# Reading a nanobody interface with a TonB C-terminal domain-containing protein

The target is a TonB C-terminal domain-containing protein from the Klebsiella/Raoultella group: MKIPIILLAVALAGCSARPVNTIKFPDRAYQYGVYGTVHVQYDVSNDGRIENIVVNDDDEGFFTKQIVNDMKHWRLEKGHPKKAQKLIVAFERDRVRAKGGFLEN

The starting binder is a nanobody (VHH): QVQLVESGGGLVQAGGSLRLSCTASGYTFGINRMAWYRQAPGKERELVAAIARSGFALYADSVKGRFTISRDNTKNTVSLQMDSLKPEDTAVYYCNAKQDDFSLLTVYKFWGQGTQVTVSS

Predicted complex (target, then binder):
Amino acid sequence: MKIPIILLAVALAGCSARPVNTIKFPDRAYQYGVYGTVHVQYDVSNDGRIENIVVNDDDEGFFTKQIVNDMKHWRLEKGHPKKAQKLIVAFERDRVRAKGGFLEN
Amino acid sequence: QVQLVESGGGLVQAGGSLRLSCTASGYTFGINRMAWYRQAPGKERELVAAIARSGFALYADSVKGRFTISRDNTKNTVSLQMDSLKPEDTAVYYCNAKQDDFSLLTVYKFWGQGTQVTVSS
Repeated sequence: MKIPIILLAVALAGCSARPVNTIKFPDRAYQYGVYGTVHVQYDVSNDGRIENIVVNDDDEGFFTKQIVNDMKHWRLEKGHPKKAQKLIVAFERDRVRAKGGFLEN
Repeated sequence: QVQLVESGGGLVQAGGSLRLSCTASGYTFGINRMAWYRQAPGKERELVAAIARSGFALYADSVKGRFTISRDNTKNTVSLQMDSLKPEDTAVYYCNAKQDDFSLLTVYKFWGQGTQVTVSS
């Protein structure tokens, strides 16, 4: 089937073909086989940026730096500010998954 | 659920050694991290050492080189060997486990009741 792929990375924001709002598995945790689940709270600004990121359940600090750095690159729809949004992120052997939030992994 | 039972606390002279042990029982699948915390009177509870299922371990700076954490995944036991003990190590030591259910994207945390370690001058 050759429906134009045109569809395309250029295609509409609502049909993103390329993930933007992602969280990577931290390299050090992956290398050492460290898996786990953390809770993240954050705000969304009026310009669609992520602010006030708090990561819980990571006293060892394996995941927090990666989460904070990645979420600062997230881009959401402007004009819809939100407070105290919750995200659960699981770092599994072969993938990063989430519940809640706007993660696109 | 998971129950944690600590043992091995007590009174010891400065420079001495103690070995703490903690065994998890119940439904123990998915315990990917076990740890020791401690709390001295008037202080917040602090992480002492943690160990992943892989055996990779982390330590608080104040105990590096003196304490060794280990775990037995078959018995679901975590141990803390404490050498060169100082009066500053006096605290209640708590076993902690994090259990992941990746199918439900859920984490559960369990605490032992604590065991007293007292290091006298």

## The site

Numbering runs sequentially along each chain, without an antibody scheme. Every structure and binding effect here is a computed estimate that only experiment could confirm.

The site takes in an acidic loop of the target (Asp57, Asp59, Glu60) with neighbouring Phe62, the stretch from Tyr32 to His39, and strand residues from Ile88 to Lys99. The binder's CDR1 and CDR2 mainly face target Tyr32, Glu60 and Phe62, while CDR3 lies across the strands and reaches target Asp57.

Mutations are always in the binder. Each variant is built on and compared with the current lead, initially the starting sequence.

## p.Asp100Asn

In the event of p.Asp100Asn, predicted affinity falls sharply. In CDR3, Asp100 rests on target Gly36 and hydrogen-bonds to the backbone and side chain of target Thr37. Asparagine is similar in size but replaces a charged acceptor with a neutral amide. The variant cannot be placed reliably on the target, so the cause remains uncertain. Asp100 stays.

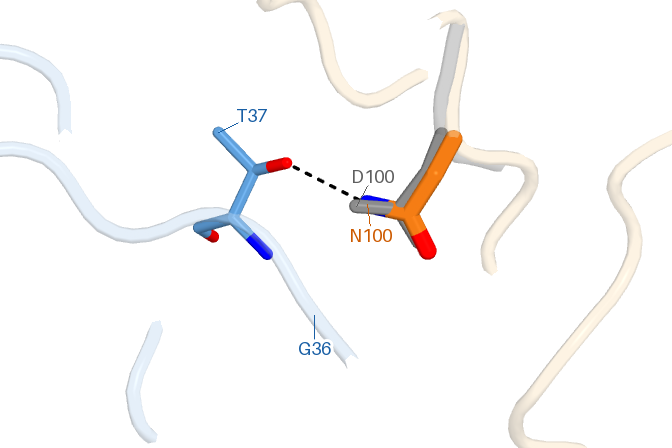
p.Asp100Asn beside target Gly36 and Thr37, with the old side chain gray, the new one orange and target residues blue. These views use one predicted model apiece and draw its polar contacts as dashes; the discussion ignores those that don't recur across predictions.

## p.Phe102Lys

When introduced into this binder, p.Phe102Lys has little effect on modelled binding. This CDR3 position loses contact with target Gly36 and Ala90 but still touches target Glu92 and hydrogen-bonds to target Arg97 through the backbone. That bond needs no particular side chain, which may explain the tolerance. The lead is unchanged.

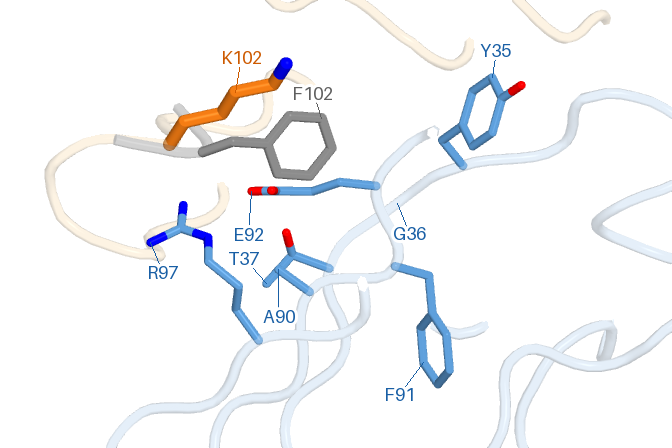
p.Phe102Lys with target Gly36, Ala90, Glu92 and Arg97.

## p.Ala52Tyr

The interface after p.Ala52Tyr is predicted to be more stable. In CDR2, alanine only grazes target Val34, whereas tyrosine lies against target Val34 and Glu60 and hydrogen-bonds to the latter. Binder Lys98 also gains a salt bridge to target Asp59, although binder Tyr37 loses its hydrogen bond there. The ring plausibly fills spare room while presenting a hydroxyl to the carboxylate. This variant becomes the current lead.

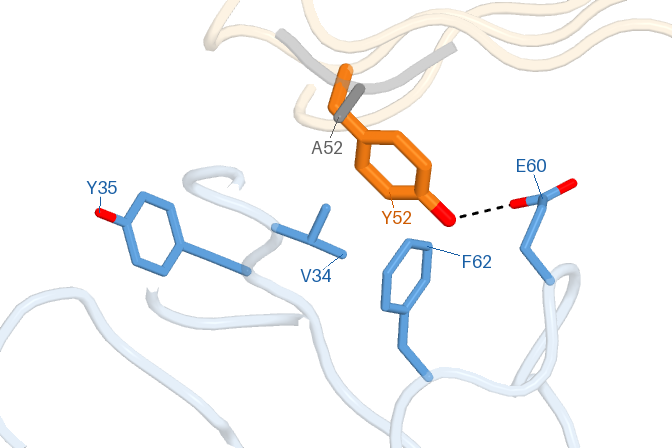
p.Ala52Tyr with target Val34, Tyr35, Glu60 and Phe62.

## p.Phe102Lys on the Tyr52 lead

With p.Phe102Lys added to the new lead, the modelled complex holds about as well as before. Again the contacts with target Gly36 and Ala90 go, and those with target Glu92 and Arg97 remain. Lysine's positive charge near the glutamate brings no evident net benefit, and Phe102 is retained.

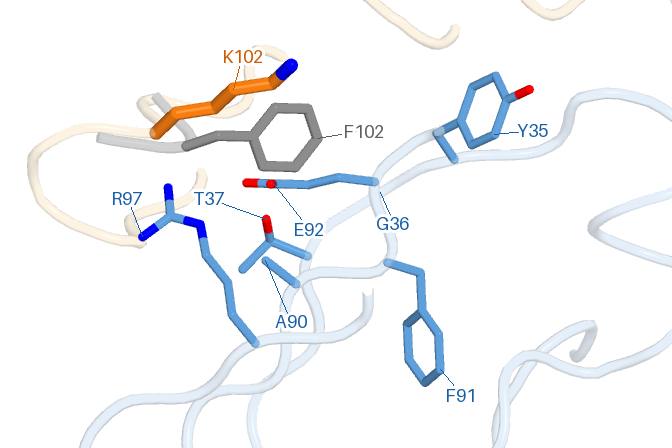
p.Phe102Lys near target Gly36, Ala90, Glu92 and Arg97.

## p.Tyr52Leu

With p.Tyr52Leu in place, the binder is expected to bind far worse. Leucine touches target Val34 and Phe62 but gives up both packing and hydrogen bonding with target Glu60. Nearby, binder Ser54 loses its hold on target Gly33. Hydrophobic contact alone seems a poor substitute, and Tyr52 stays.

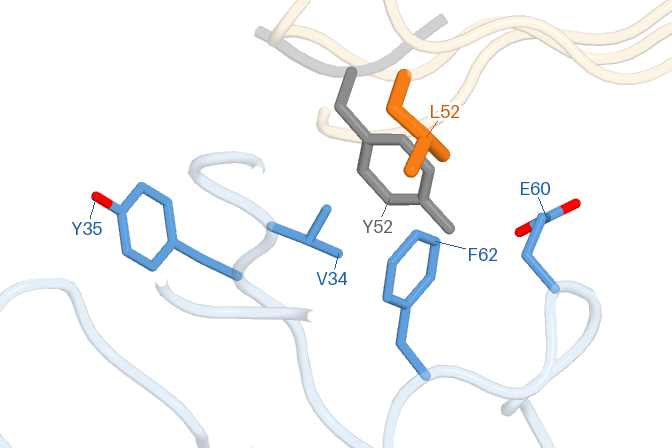
p.Tyr52Leu with target Val34, Glu60 and Phe62.

## p.Tyr52Phe

Predicted affinity decreases with p.Tyr52Phe. The ring still meets target Val34 and Glu60 and adds target Phe62, but it cannot hydrogen-bond to the glutamate. The link from binder Ser54 to the backbone of target Gly33 also breaks. Since only the hydroxyl is removed, that group appears to contribute, while the smaller penalty than with leucine suggests the ring does too. The lead keeps tyrosine.

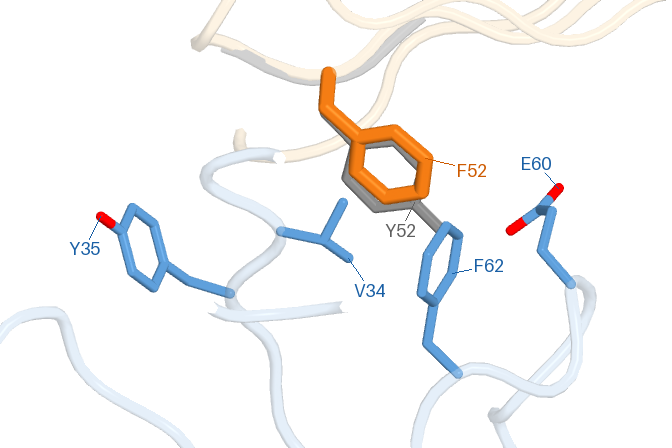
p.Tyr52Phe among target Val34, Glu60 and Phe62.

## p.Tyr52Ile

Introducing p.Tyr52Ile severely impairs modelled binding. This shorter, beta-branched side chain contacts only target Val34, and binder Ser54 again parts from target Gly33. Binder Tyr37 and Ala50 recover their original contacts with the acidic loop, apparently without making up for the lost reach to target Glu60. The mutation is dropped.

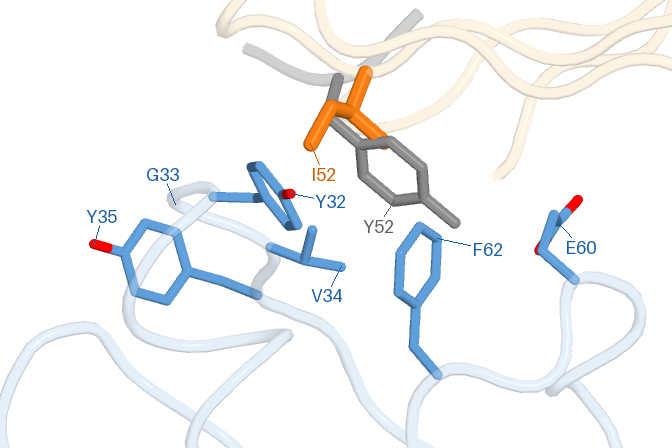
p.Tyr52Ile with target Gly33, Val34 and Glu60.

## p.Asn32Lys/p.Phe56Ile

The interface after p.Asn32Lys/p.Phe56Ile is predicted to be much less stable. In CDR1, lysine merely brushes target Tyr35, as asparagine does. In CDR2, Ile56 keeps contact with target Tyr32 but loses target Phe62, which binder Tyr52 now touches. These modest shifts do not explain so large a drop, and this variant alone cannot separate the mutations. Neither is kept.

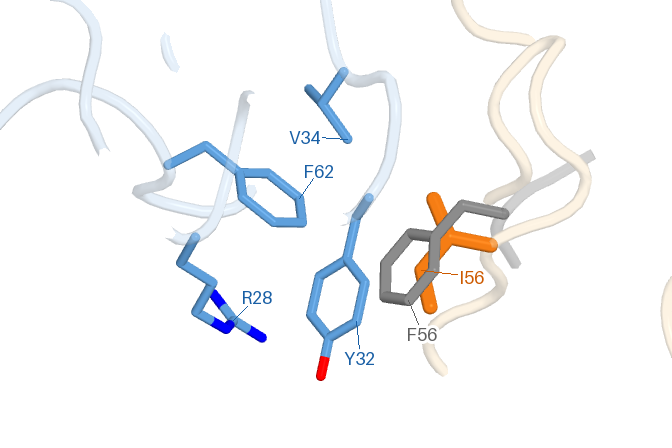
p.Phe56Ile with target Arg28, Tyr32, Val34 and Phe62.

## p.Asp100Leu/p.Lys109Val

Owing to p.Asp100Leu/p.Lys109Val, the modelled complex weakens greatly. Leu100 sits against target Tyr35 and Gly36 but cannot hydrogen-bond to target Thr37. Further along CDR3, Val109 has no lasting contact where lysine forms a salt bridge with target Asp57. Either loss of polar pairing could be costly, and the lead stands.

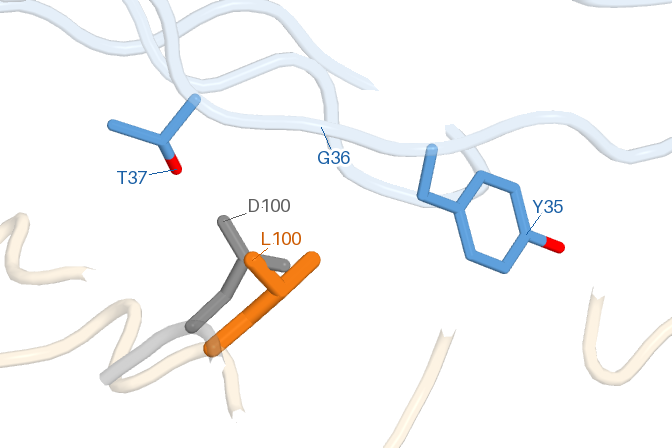
p.Asp100Leu with target Tyr35, Gly36 and Thr37.

## p.Phe56Ile

With p.Phe56Ile alone, the binder is expected to bind about the same. As in the earlier pair, isoleucine stays on target Tyr32 while binder Tyr52 takes up contact with target Phe62. That pair's penalty therefore probably comes from binder Lys32, alone or in combination with Ile56. Phe56 remains in the lead.

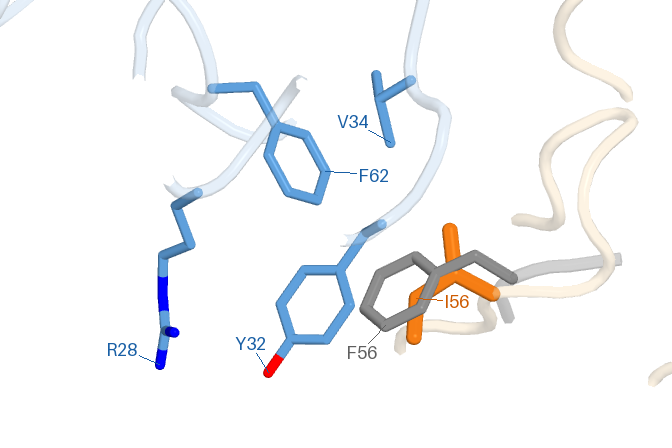
p.Phe56Ile near target Tyr32 and Phe62.

## p.Asp100Glu

In the event of p.Asp100Glu, predicted affinity decreases. Glutamate preserves the charge, the contact with target Gly36 and the hydrogen bonds to target Thr37. However, binder Phe102 slips off target Gly36, so the extra methylene may crowd the loop. Keeping the same bonding partners does not guarantee the same fit. Asp100 is retained.

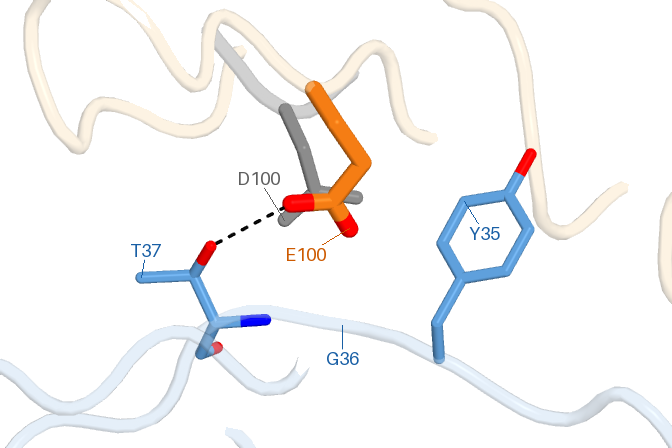
p.Asp100Glu with target Tyr35, Gly36 and Thr37.

## p.Asn32Gln

When introduced into this binder, p.Asn32Gln improves modelled binding. The longer amide side chain settles against target Tyr35, which asparagine hardly reaches. The added contact plausibly outweighs the loss of the salt bridge between binder Lys98 and target Asp59. The current lead now carries Gln32 and Tyr52.

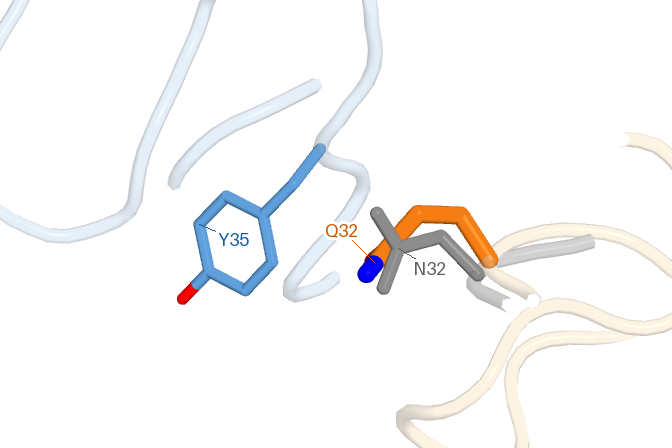
p.Asn32Gln beside target Tyr35.

## p.Asp100Tyr

The interface after p.Asp100Tyr is predicted to be less stable. Tyrosine covers target Gly36 and Thr37 without hydrogen-bonding to them, and binder Lys98 and Val107 also lose contact with that threonine. Aspartate's particular combination of size and charge seems to fit best, although the contacts do not explain why tyrosine costs less than asparagine. The lead is unchanged.

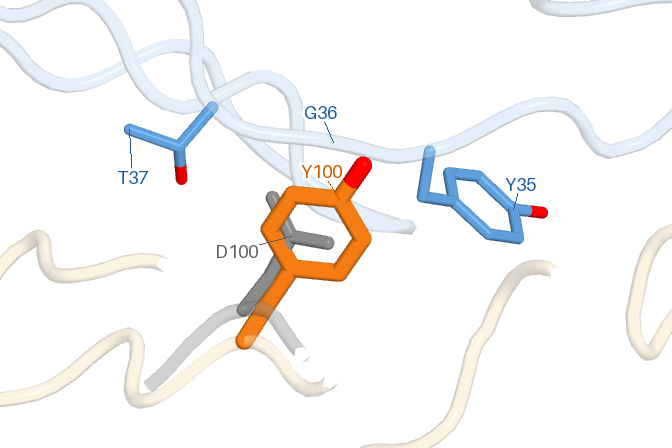
p.Asp100Tyr with target Tyr35, Gly36 and Thr37.

## p.Leu58Lys

After p.Leu58Lys, the modelled complex stays about as strong as before. Both side chains at this CDR2 position lean on target Glu60, and lysine forms no salt bridge. Placing a positive charge near an acid is evidently no assurance of a gain. Leu58 stays.

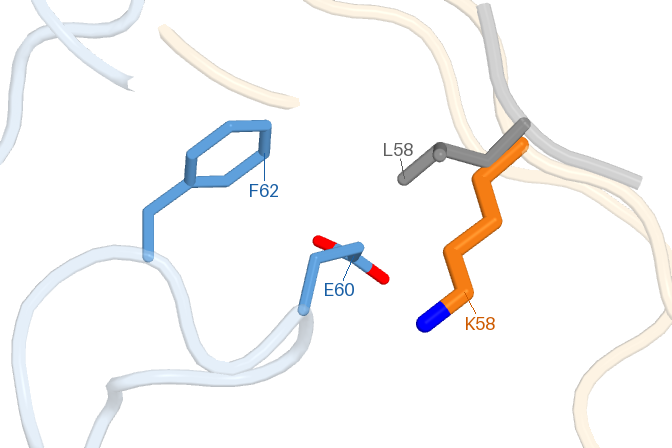
p.Leu58Lys with target Glu60 and Phe62.

## p.Phe56Asn/p.Lys109Pro

With p.Phe56Asn/p.Lys109Pro in place, the binder is expected to bind much worse. Asn56 touches target Tyr32 but not target Phe62. Pro109 abandons the salt bridge to target Asp57 and may constrain the CDR3 backbone. Isoleucine's tolerable loss of the same phenylalanine contact casts suspicion on position 109, but neither mutation is tested alone. Both are discarded.

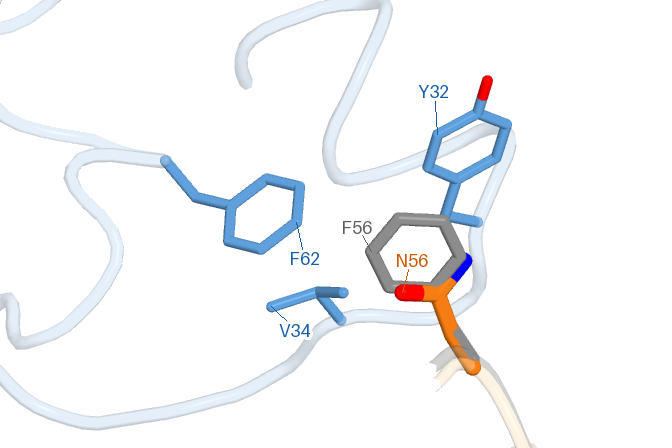
p.Phe56Asn with target Tyr32, Val34 and Phe62.

## p.Leu105Phe/p.Lys109Arg

Predicted affinity increases with p.Leu105Phe/p.Lys109Arg. In CDR3, Leu105 touches target Ala98 and Lys99, while phenylalanine also spreads over target Ile88, Ala90 and Arg97. Arg109 keeps the salt bridge to target Asp57 and adds one to target Asp59, as its broad guanidinium group allows. Wider nonpolar packing and fuller charge pairing could each help, and their shares are unknown. Both mutations enter the current lead.

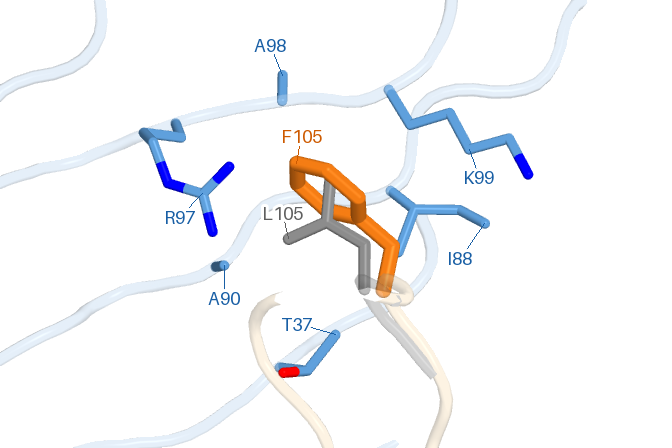
p.Leu105Phe with target Ile88, Ala90, Arg97, Ala98 and Lys99.

## p.Phe56His

Introducing p.Phe56His leaves modelled binding essentially unchanged. The smaller, more polar ring still contacts target Tyr32 and Phe62, and binder Leu58 also reaches the latter. Together with the isoleucine result, this suggests a fairly tolerant position. The lead keeps Phe56.

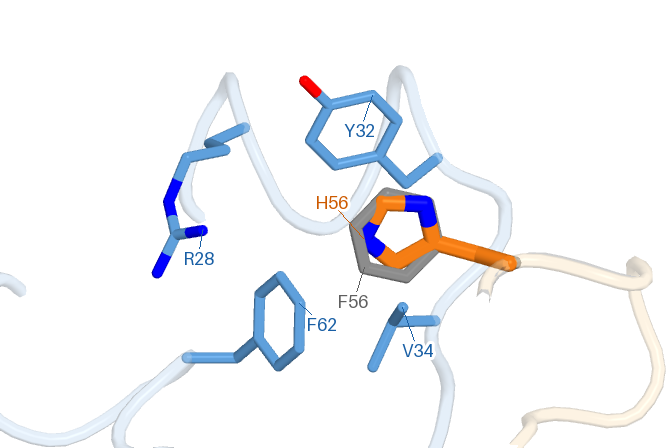
p.Phe56His between target Tyr32 and Phe62.

## p.Gln32Met

The interface after p.Gln32Met is predicted to be about as stable as before. Methionine lies against target Tyr35 just as glutamine does, so the amide appears dispensable. A neutral side chain of sufficient reach may be what counts, since lysine is long but hardly engages the ring. Gln32 is retained.

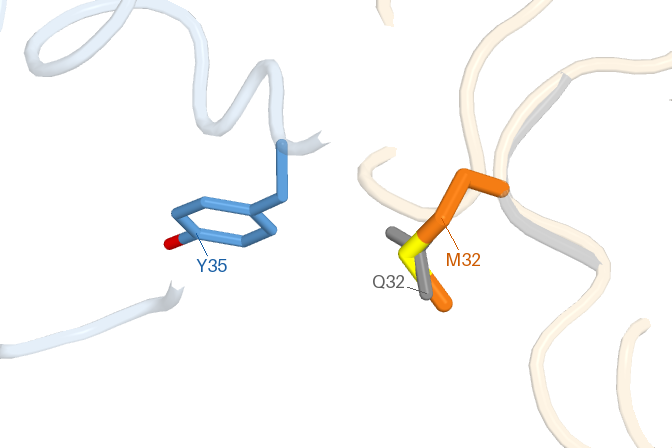
p.Gln32Met beside target Tyr35.

## p.Tyr52Asp

Owing to p.Tyr52Asp, the modelled complex weakens greatly. Aspartate keeps contact with target Val34 but loses the packing and hydrogen bond with target Glu60. It lacks both ring and hydroxyl, and its charge may also be repelled by the acidic loop. Tyr52 stays.

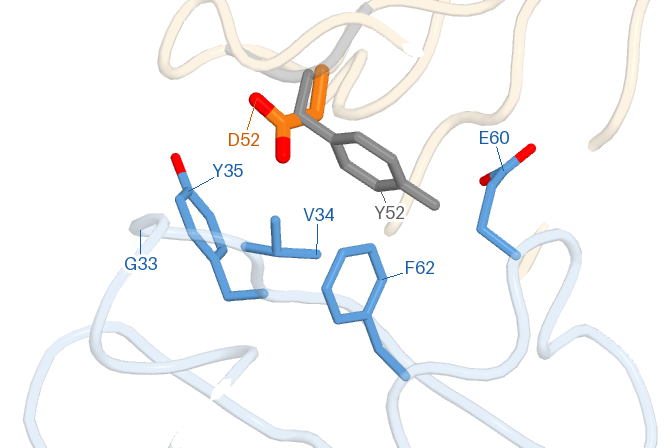
p.Tyr52Asp with target Val34, Glu60 and Phe62.

## What the predictions favor

The best design overall carries p.Asn32Gln/p.Ala52Tyr/p.Leu105Phe/p.Lys109Arg. It is predicted to bind far better than the starting nanobody, with a confidently modelled interface.

Its sequence is: QVQLVESGGGLVQAGGSLRLSCTASGYTFGIQRMAWYRQAPGKERELVAAIYRSGFALYADSVKGRFTISRDNTKNTVSLQMDSLKPEDTAVYYCNAKQDDFSLFTVYRFWGQGTQVTVSS

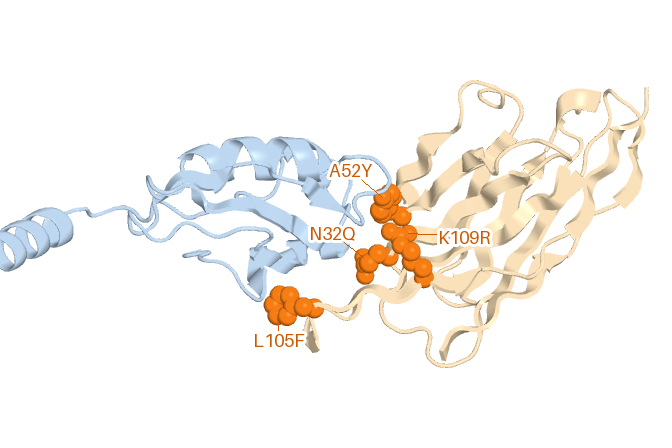
The final complex, with the target pale blue, the binder pale orange and side chains that differ from the start shown as orange spheres.

The clearest preferences are at binder positions 52 and 100. The predictions favor tyrosine at 52, with its ring against target Val34 and Glu60 and its hydroxyl bonded to the glutamate. They favor aspartate at 100, hydrogen-bonded to target Thr37, over even its close chemical relatives.

Around these, they favor glutamine or methionine at binder position 32 against target Tyr35. Phenylalanine at 105, on the patch around target Ile88 and Ala90, and arginine at 109, facing target Asp57 and Asp59, are supported as a pair. Binder Arg33 also pairs with the acidic loop, although it is never varied. Binder positions 56, 58 and 102 accept the single substitutions tried without gaining from them.

The predictions argue against aliphatic or acidic residues at binder position 52 and against replacing Asp100. On the less direct evidence of paired mutations, they also disfavor lysine at 32 and removing the positive charge at 109.